# Side-chain changes in a minibinder against an Actinomadura PDZ domain

The binder covered a surface built from strands and loops, with a helix at one edge, on a PDZ domain-containing protein from Actinomadura. This surface mixed exposed aromatic and aliphatic side chains with charged groups and accessible backbone. The binder was a 90-residue minibinder with three helices.

Target sequence, possibly one domain of the protein: MIAMSTMKAPTTHGRIAAKYHNDWGKGPRVMSVEQGSKTAKSGLMVDDIIMKIDGKPCKTKAEMDAALADKRAGNPVSVVVDRDGRNTAFNVTLDPA

Starting binder: NIFDGLSLEEKKKIYEILKEEQDIVLKEIKIVRRRIRRRPSRRAKRILRILARMMKSIDEIAEAVGVEGYSFFDEDLIDVFEEDLNLEDN

All structures and binding effects described here were calculated, and only experiments could confirm them. Each candidate was compared with the parent sequence, meaning the best design up to that point, and its mutations were carried forward only if predicted binding improved. Residues belong to the binder unless labelled as the target's.

## 1. L26V and E83P

L26, in the first helix, lay against target R29 and M31, while E83, in the third, hydrogen-bonded to target Q35. Together the mutations produced a large predicted loss of binding. The complex could not be modelled reliably. Proline and valine both suit helices less well than the residues they replaced, but their effects were not separated.

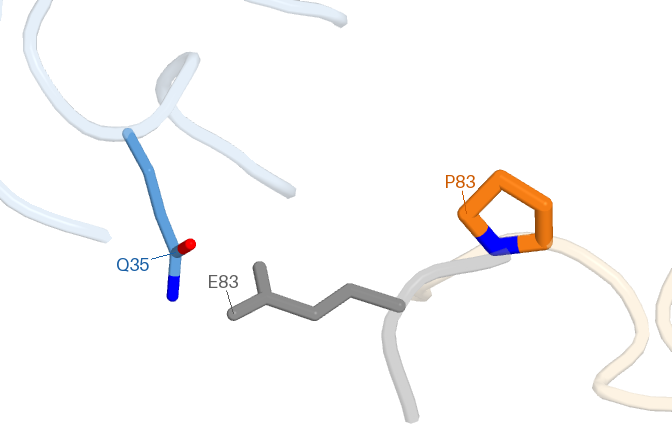
E83P near target Q35, with the variant overlaid on the earlier pose; close-ups show the old side chain in gray, the new one in orange and target residues in blue. Only one of the repeated predictions is pictured each time, with dashes for its possible hydrogen bonds; the discussion ignores those that don't recur across predictions.

## 2. K30L

K30, in the first helix, touched target D47 and sat near the similarly charged target R29. Leucine was predicted to weaken binding. It only grazed target D47, and the hydrogen bond from E83 to target Q35 disappeared. Keeping a positive charge near the aspartate may have mattered more than relieving repulsion from the arginine.

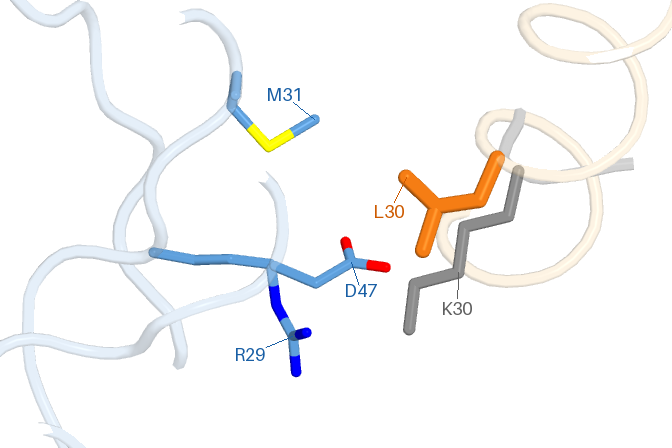
K30L with target R29, M31 and D47.

## 3. K19S

In the first helix, K19 formed a salt bridge with target D23 and rested on target W24. Predicted binding was essentially unchanged with serine. The shorter side chain made no persistent contact, so the salt bridge apparently contributed little net benefit in this parent sequence.

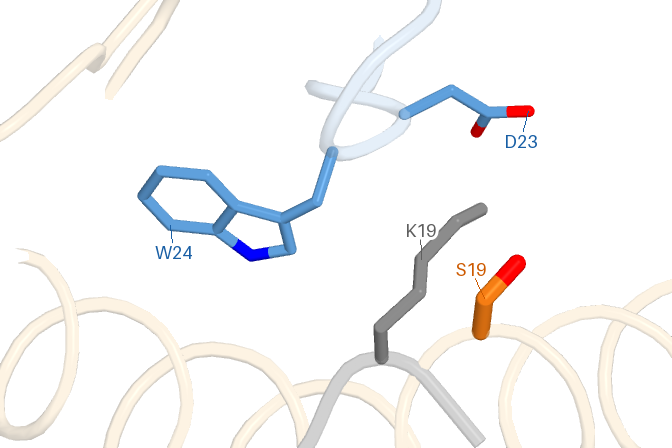
K19S with target D23 and W24.

## 4. L26G

This mutation removed the side chain that lay against target R29 and M31. There was no appreciable predicted gain or loss. Glycine had no lasting contact with the target, and E83 let go of target Q35, suggesting that neither the leucine nor that peripheral contact had added much.

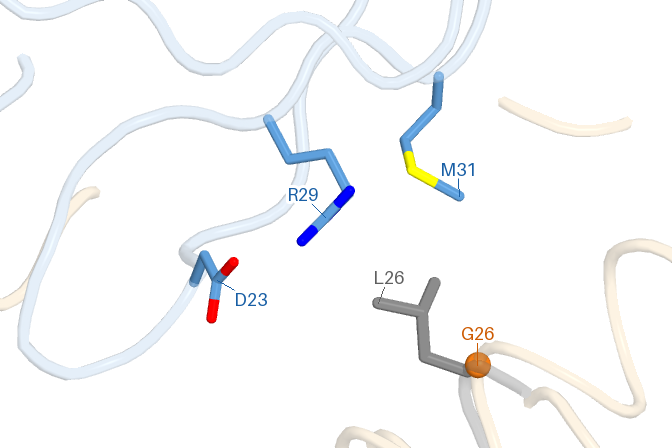
L26G with target D23, R29 and M31.

## 5. D59Y and E75K

D59, in the second helix, hydrogen-bonded to target H21, and the loop residue E75 lay against target K19 and Y20. The pair gave a predicted loss of binding. Neither new residue engaged the target, and the binder shifted, separating M55 from target H21 and F72 from target N22. The missing hydrogen bond or a new positive charge near target K19 could have been responsible.

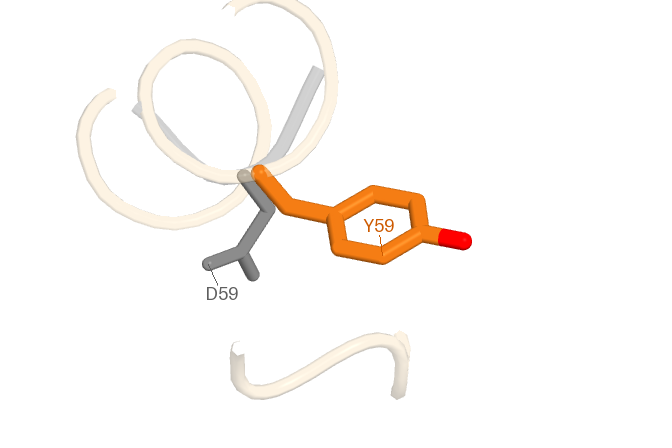
D59Y, with the old binder overlaid on the new pose and no target residue near enough to draw.

## 6. L26W and K56E

L26 contacted target R29 and M31, whereas K56, in the second helix, had no regular partner on the target. This candidate was predicted to weaken binding. W26 reached further, adding target V46 and a hydrogen bond to target D47, while E56 stayed clear. I58 gained contact with target W24, but K19 lost it. The broader contacts did not explain the result, which could not be assigned to either mutation.

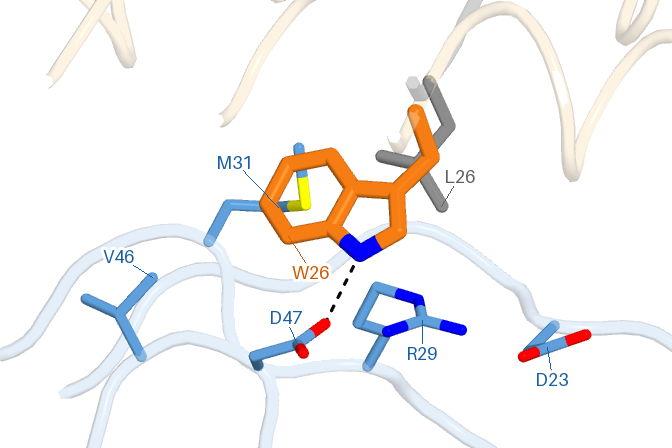
L26W with target D23, R29, M31, V46 and D47.

## 7. D59P

Proline replaced the second-helix aspartate that hydrogen-bonded to target H21. A large predicted loss followed, and no dependable binding arrangement emerged. Proline could not reproduce that bond and, lacking a backbone amide hydrogen, probably also disturbed the helix.

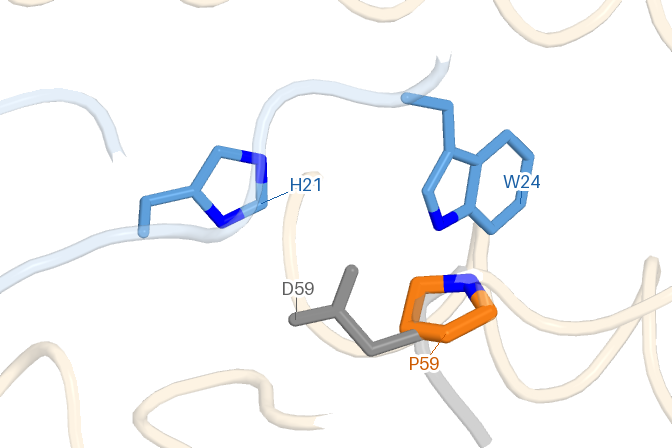
D59P with target H21 and W24.

## 8. E75Q

The loop glutamate against target K19 and Y20 was exchanged for its neutral counterpart. Predicted binding stayed about level. Q75 only brushed target K19, and E83 lost contact with target Q35. A negative charge at position 75 therefore seemed dispensable.

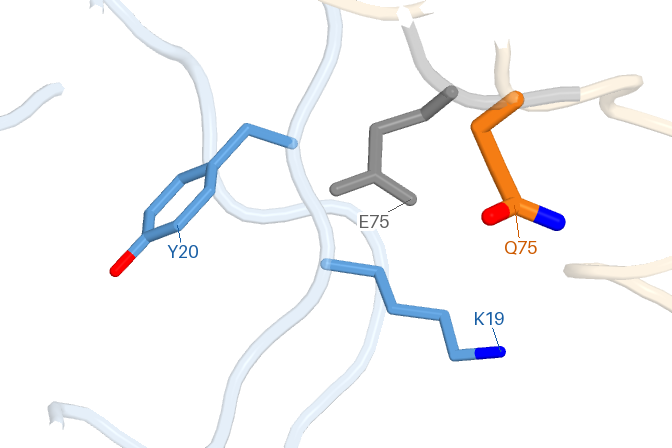
E75Q with target K19 and Y20.

## 9. M55F

M55, in the second helix, rested against target H21. Phenylalanine brought a predicted loss of binding. The ring still touched the histidine, but Q22 lost its hydrogen bonds to the backbone of target N22 and W24. A rigid ring may have fitted less easily than flexible methionine, displacing a polar neighbour.

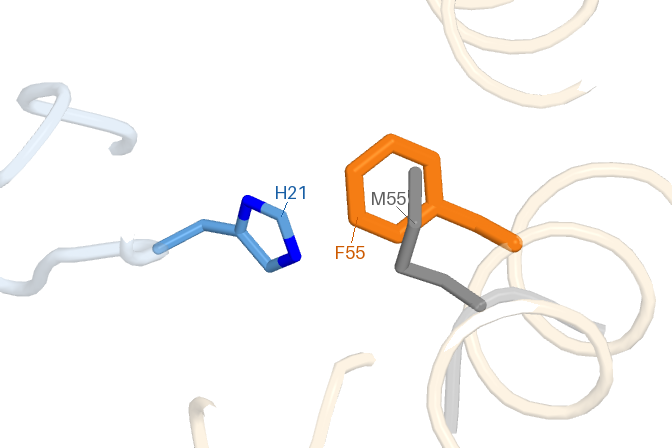
M55F with target H21.

## 10. L26W

Tryptophan was now the only mutation, replacing the leucine beside target R29 and M31. It was predicted to weaken binding on its own, so K56E was not needed for a loss. W26 added contact with target H21 and I58 met target W24, while Q22 left target H21 and E83 left target Q35. The indole may have been too bulky to settle well, although the contacts did not establish this.

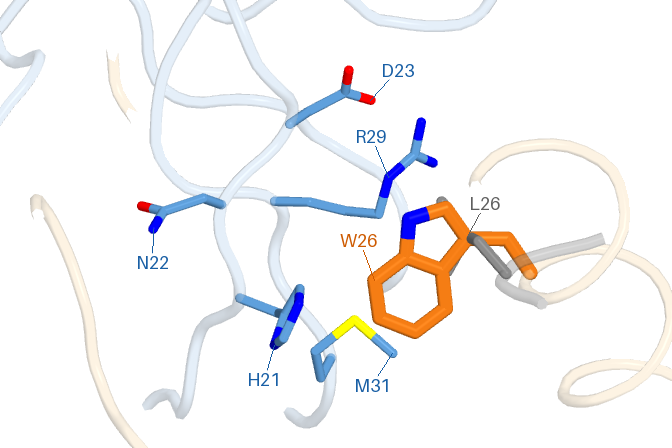
L26W with target H21, N22, D23, R29 and M31.

## 11. D59E

This mutation lengthened the side chain bonded to target H21 by one methylene while preserving its charge. The result was a predicted loss of binding. E59 made no stable contact, the binder moved, and the salt bridge from K19 to target D23 broke. Since every replacement of D59 tried accompanied a loss, the site probably depended on aspartate's particular reach, with charge alone being insufficient.

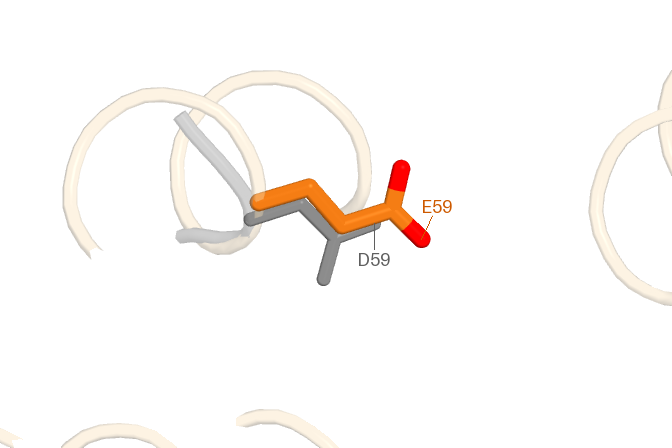
D59E, with the old binder overlaid on the new pose and no target residue within drawing range.

## 12. L26F

Phenylalanine took the place of the first-helix leucine on target R29 and M31. It produced a large predicted gain in binding, and this candidate became the parent sequence. F26 spanned target H21, D23, R29 and M31, and I58 came against target W24. As with tryptophan, Q22 left target H21 and E83 left target Q35, so those shifts could not explain the difference. A single ring plausibly filled space that leucine and glycine left open, without the excess bulk of an indole.

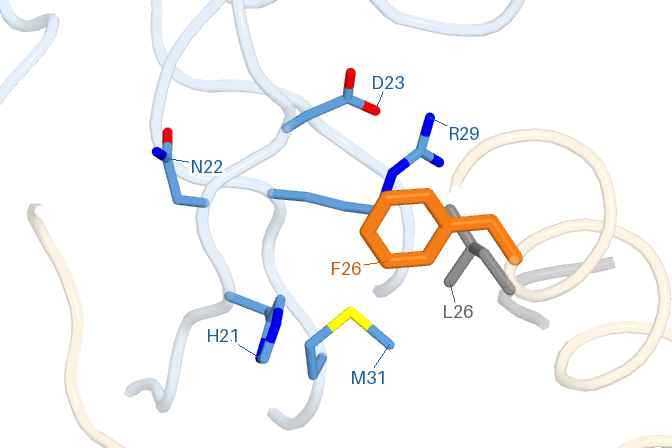
L26F with target H21, N22, D23, R29 and M31.

## 13. Q22E and F72I

Q22, in the first helix, hydrogen-bonded to the backbone of target N22 and W24, while the loop residue F72 touched target N22 and T60. Changing both was predicted to weaken binding. E22 still hydrogen-bonded to target W24, but lost the backbone bonds and placed a negative charge near target D23. I72 scarcely reached target N22. Loss of glutamine's hydrogen-bond donor was a plausible cause, though it was not tested alone.

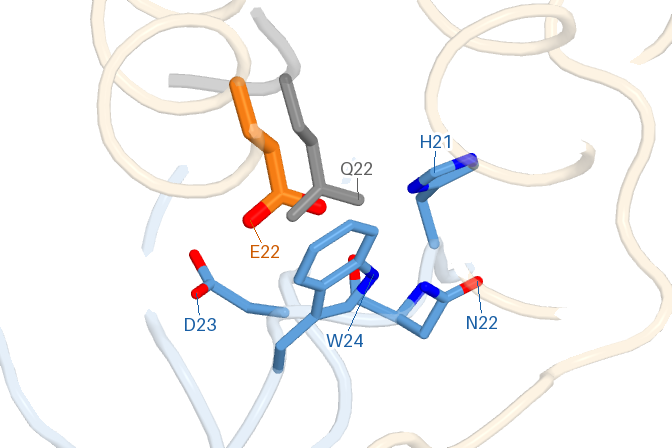
Q22E with target H21, N22, D23 and W24.

## 14. K19E

In the new parent sequence, K19 paired with target D23, lay on target W24 and hydrogen-bonded to that residue's backbone. Reversing its charge caused a large predicted loss of binding. E19 still touched the tryptophan, but both polar interactions vanished, as did the bond from Q22 to the backbone of target N22. A new salt bridge between binder D23 and target K26 did not compensate. Serine had been tolerated in the earlier parent, so an acid near target D23 may have been more damaging than the absence of lysine.

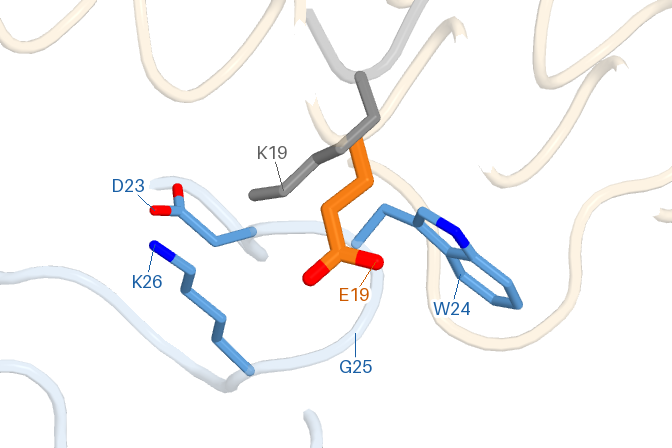
K19E with target D23, W24, G25 and K26.

## 15. R33L

R33 extended from the first helix to hydrogen-bond with the backbone of target M31. Leucine was predicted to weaken binding greatly. It made no sustained contact, and the loss came even though K30 gained a salt bridge with target D47. The exposed backbone probably required a long hydrogen-bond donor, which leucine could not supply.

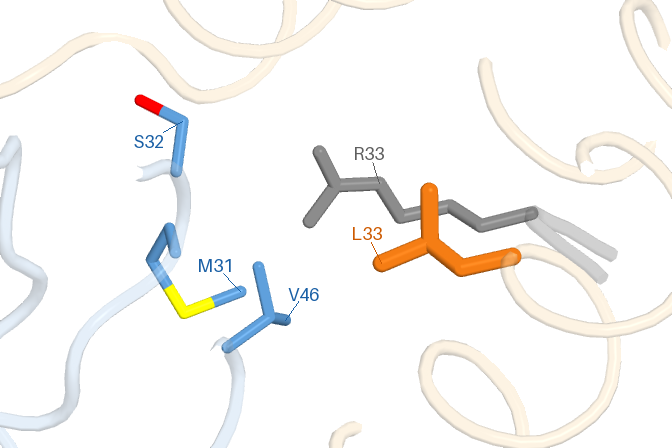
R33L with target M31, S32 and V46.

## 16. I58A and F73M

I58, in the second helix, touched target W24, and the loop residue F73 sat among target Y20, N22, P28 and K61. The predicted loss of binding was large. Neither replacement held on to the target, and the binder repositioned, with D76 now meeting target K19 and Y20 while binder K19 lost its salt bridge. Reduced hydrophobic packing at either site could account for this.

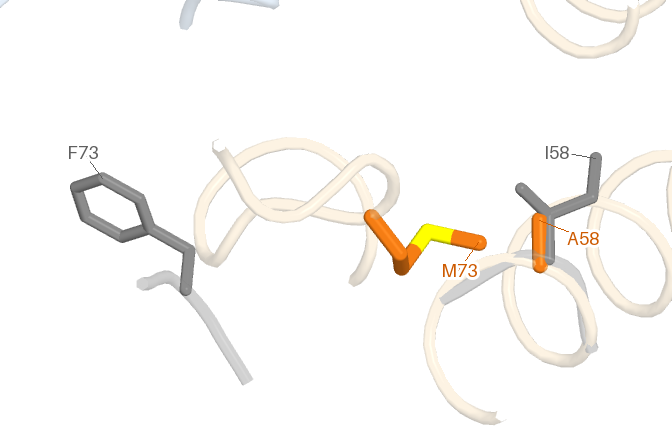
F73M and I58A, with the old binder overlaid on the new pose and no target residue close enough to show.

## 17. Q22L and F72E

The mutations replaced Q22, bonded to the backbone of target N22 and W24, and F72, which lay on target N22 and T60. They led to a large predicted loss of binding. L22 touched target W24 without hydrogen bonding, and E72 made only glancing contact with target K61. Both candidates lacking Q22 had lost its backbone bonds, suggesting a role for the amide, although both also altered position 72.

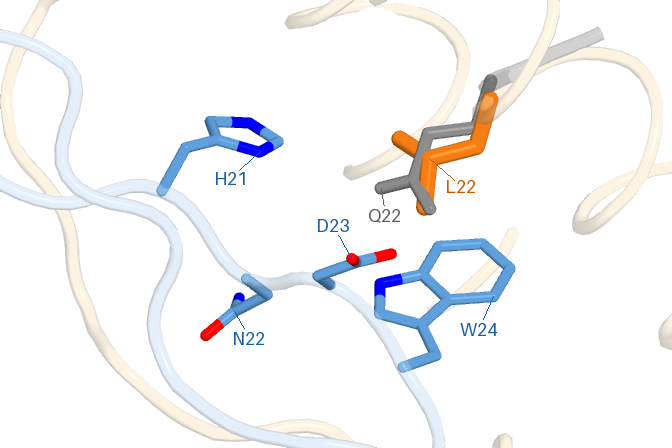
Q22L with target H21, N22, D23 and W24.

## 18. M55W and F73Y

M55 contacted target H21, and F73 nestled among target Y20, N22, P28 and K61. Enlarging both was predicted to weaken binding sharply. No trustworthy model of the complex was obtained. Tryptophan may have been harder still to accommodate than phenylalanine at position 55, or the tyrosine hydroxyl may have crowded its site.

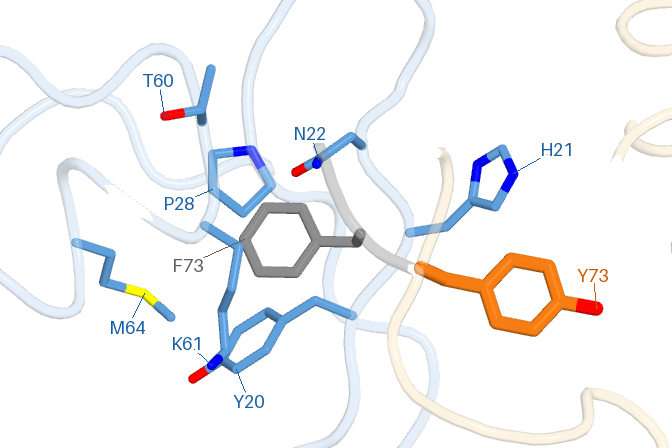
F73Y with target Y20, H21, N22, P28, T60, K61 and M64.

## 19. R38E and F72S

R38, in the first helix, had no consistent target contact, while F72 lay against target N22 and T60. This combination was predicted to strengthen binding and became the parent sequence. E38 remained off the interface, and S72 touched target K61. Nearby, F73 reached target M64, and D74 met target H21 and hydrogen-bonded to the backbone of target N22, although Y70 left target W24. A small residue at position 72 may have let the loop settle closer, but a contribution from R38E could not be excluded.

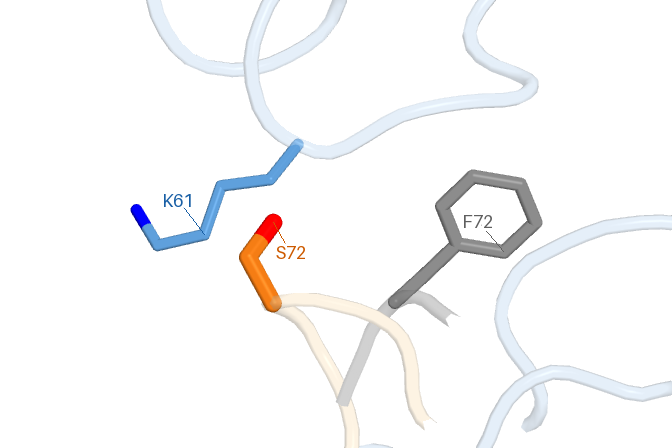
F72S with target K61, with the old binder overlaid on the new pose.

## Final design and the preferences of the target

The best design overall was candidate 19, carrying L26F, R38E and F72S. It showed a large predicted gain in binding over the start, with a confidently modelled interface.

Final binder: NIFDGLSLEEKKKIYEILKEEQDIVFKEIKIVRRRIRERPSRRAKRILRILARMMKSIDEIAEAVGVEGYSSFDEDLIDVFEEDLNLEDN

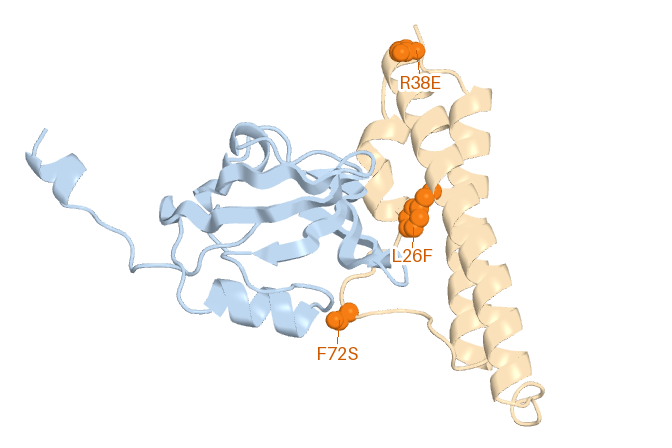
The final complex, with the target in pale blue, the binder in pale orange and side chains that differ from the start as orange spheres.

The predictions favored closely fitted hydrophobic side chains. The clearest case was phenylalanine at position 26, across target H21, D23, R29 and M31, together with flexible methionine at 55 beside target H21. F73, among target Y20, P28, T60, K61 and M64, and I58, on target W24, also appeared worth keeping, though they were changed only in pairs. Y15, L18 and A62 on target W24, and L77, V80 and F81 on target M31, extended the packing but went untested.

Among polar residues, the predictions favored a short acid at 59 for target H21, arginine at 33 for the backbone of target M31, and lysine over leucine at 30, which finally paired with target D84. Less directly, they supported glutamine at 22 for the backbone of target N22 and W24, and serine at 72 in combination with glutamate at 38. The charge at 75 and the contact from E83 seemed expendable.

The predictions argued against an acid at 19 and perhaps 22, both near target D23, tryptophan at 26, aromatic rings at 55, proline in the contacting helices, and nonpolar replacements for side chains that hydrogen-bonded to the target's backbone.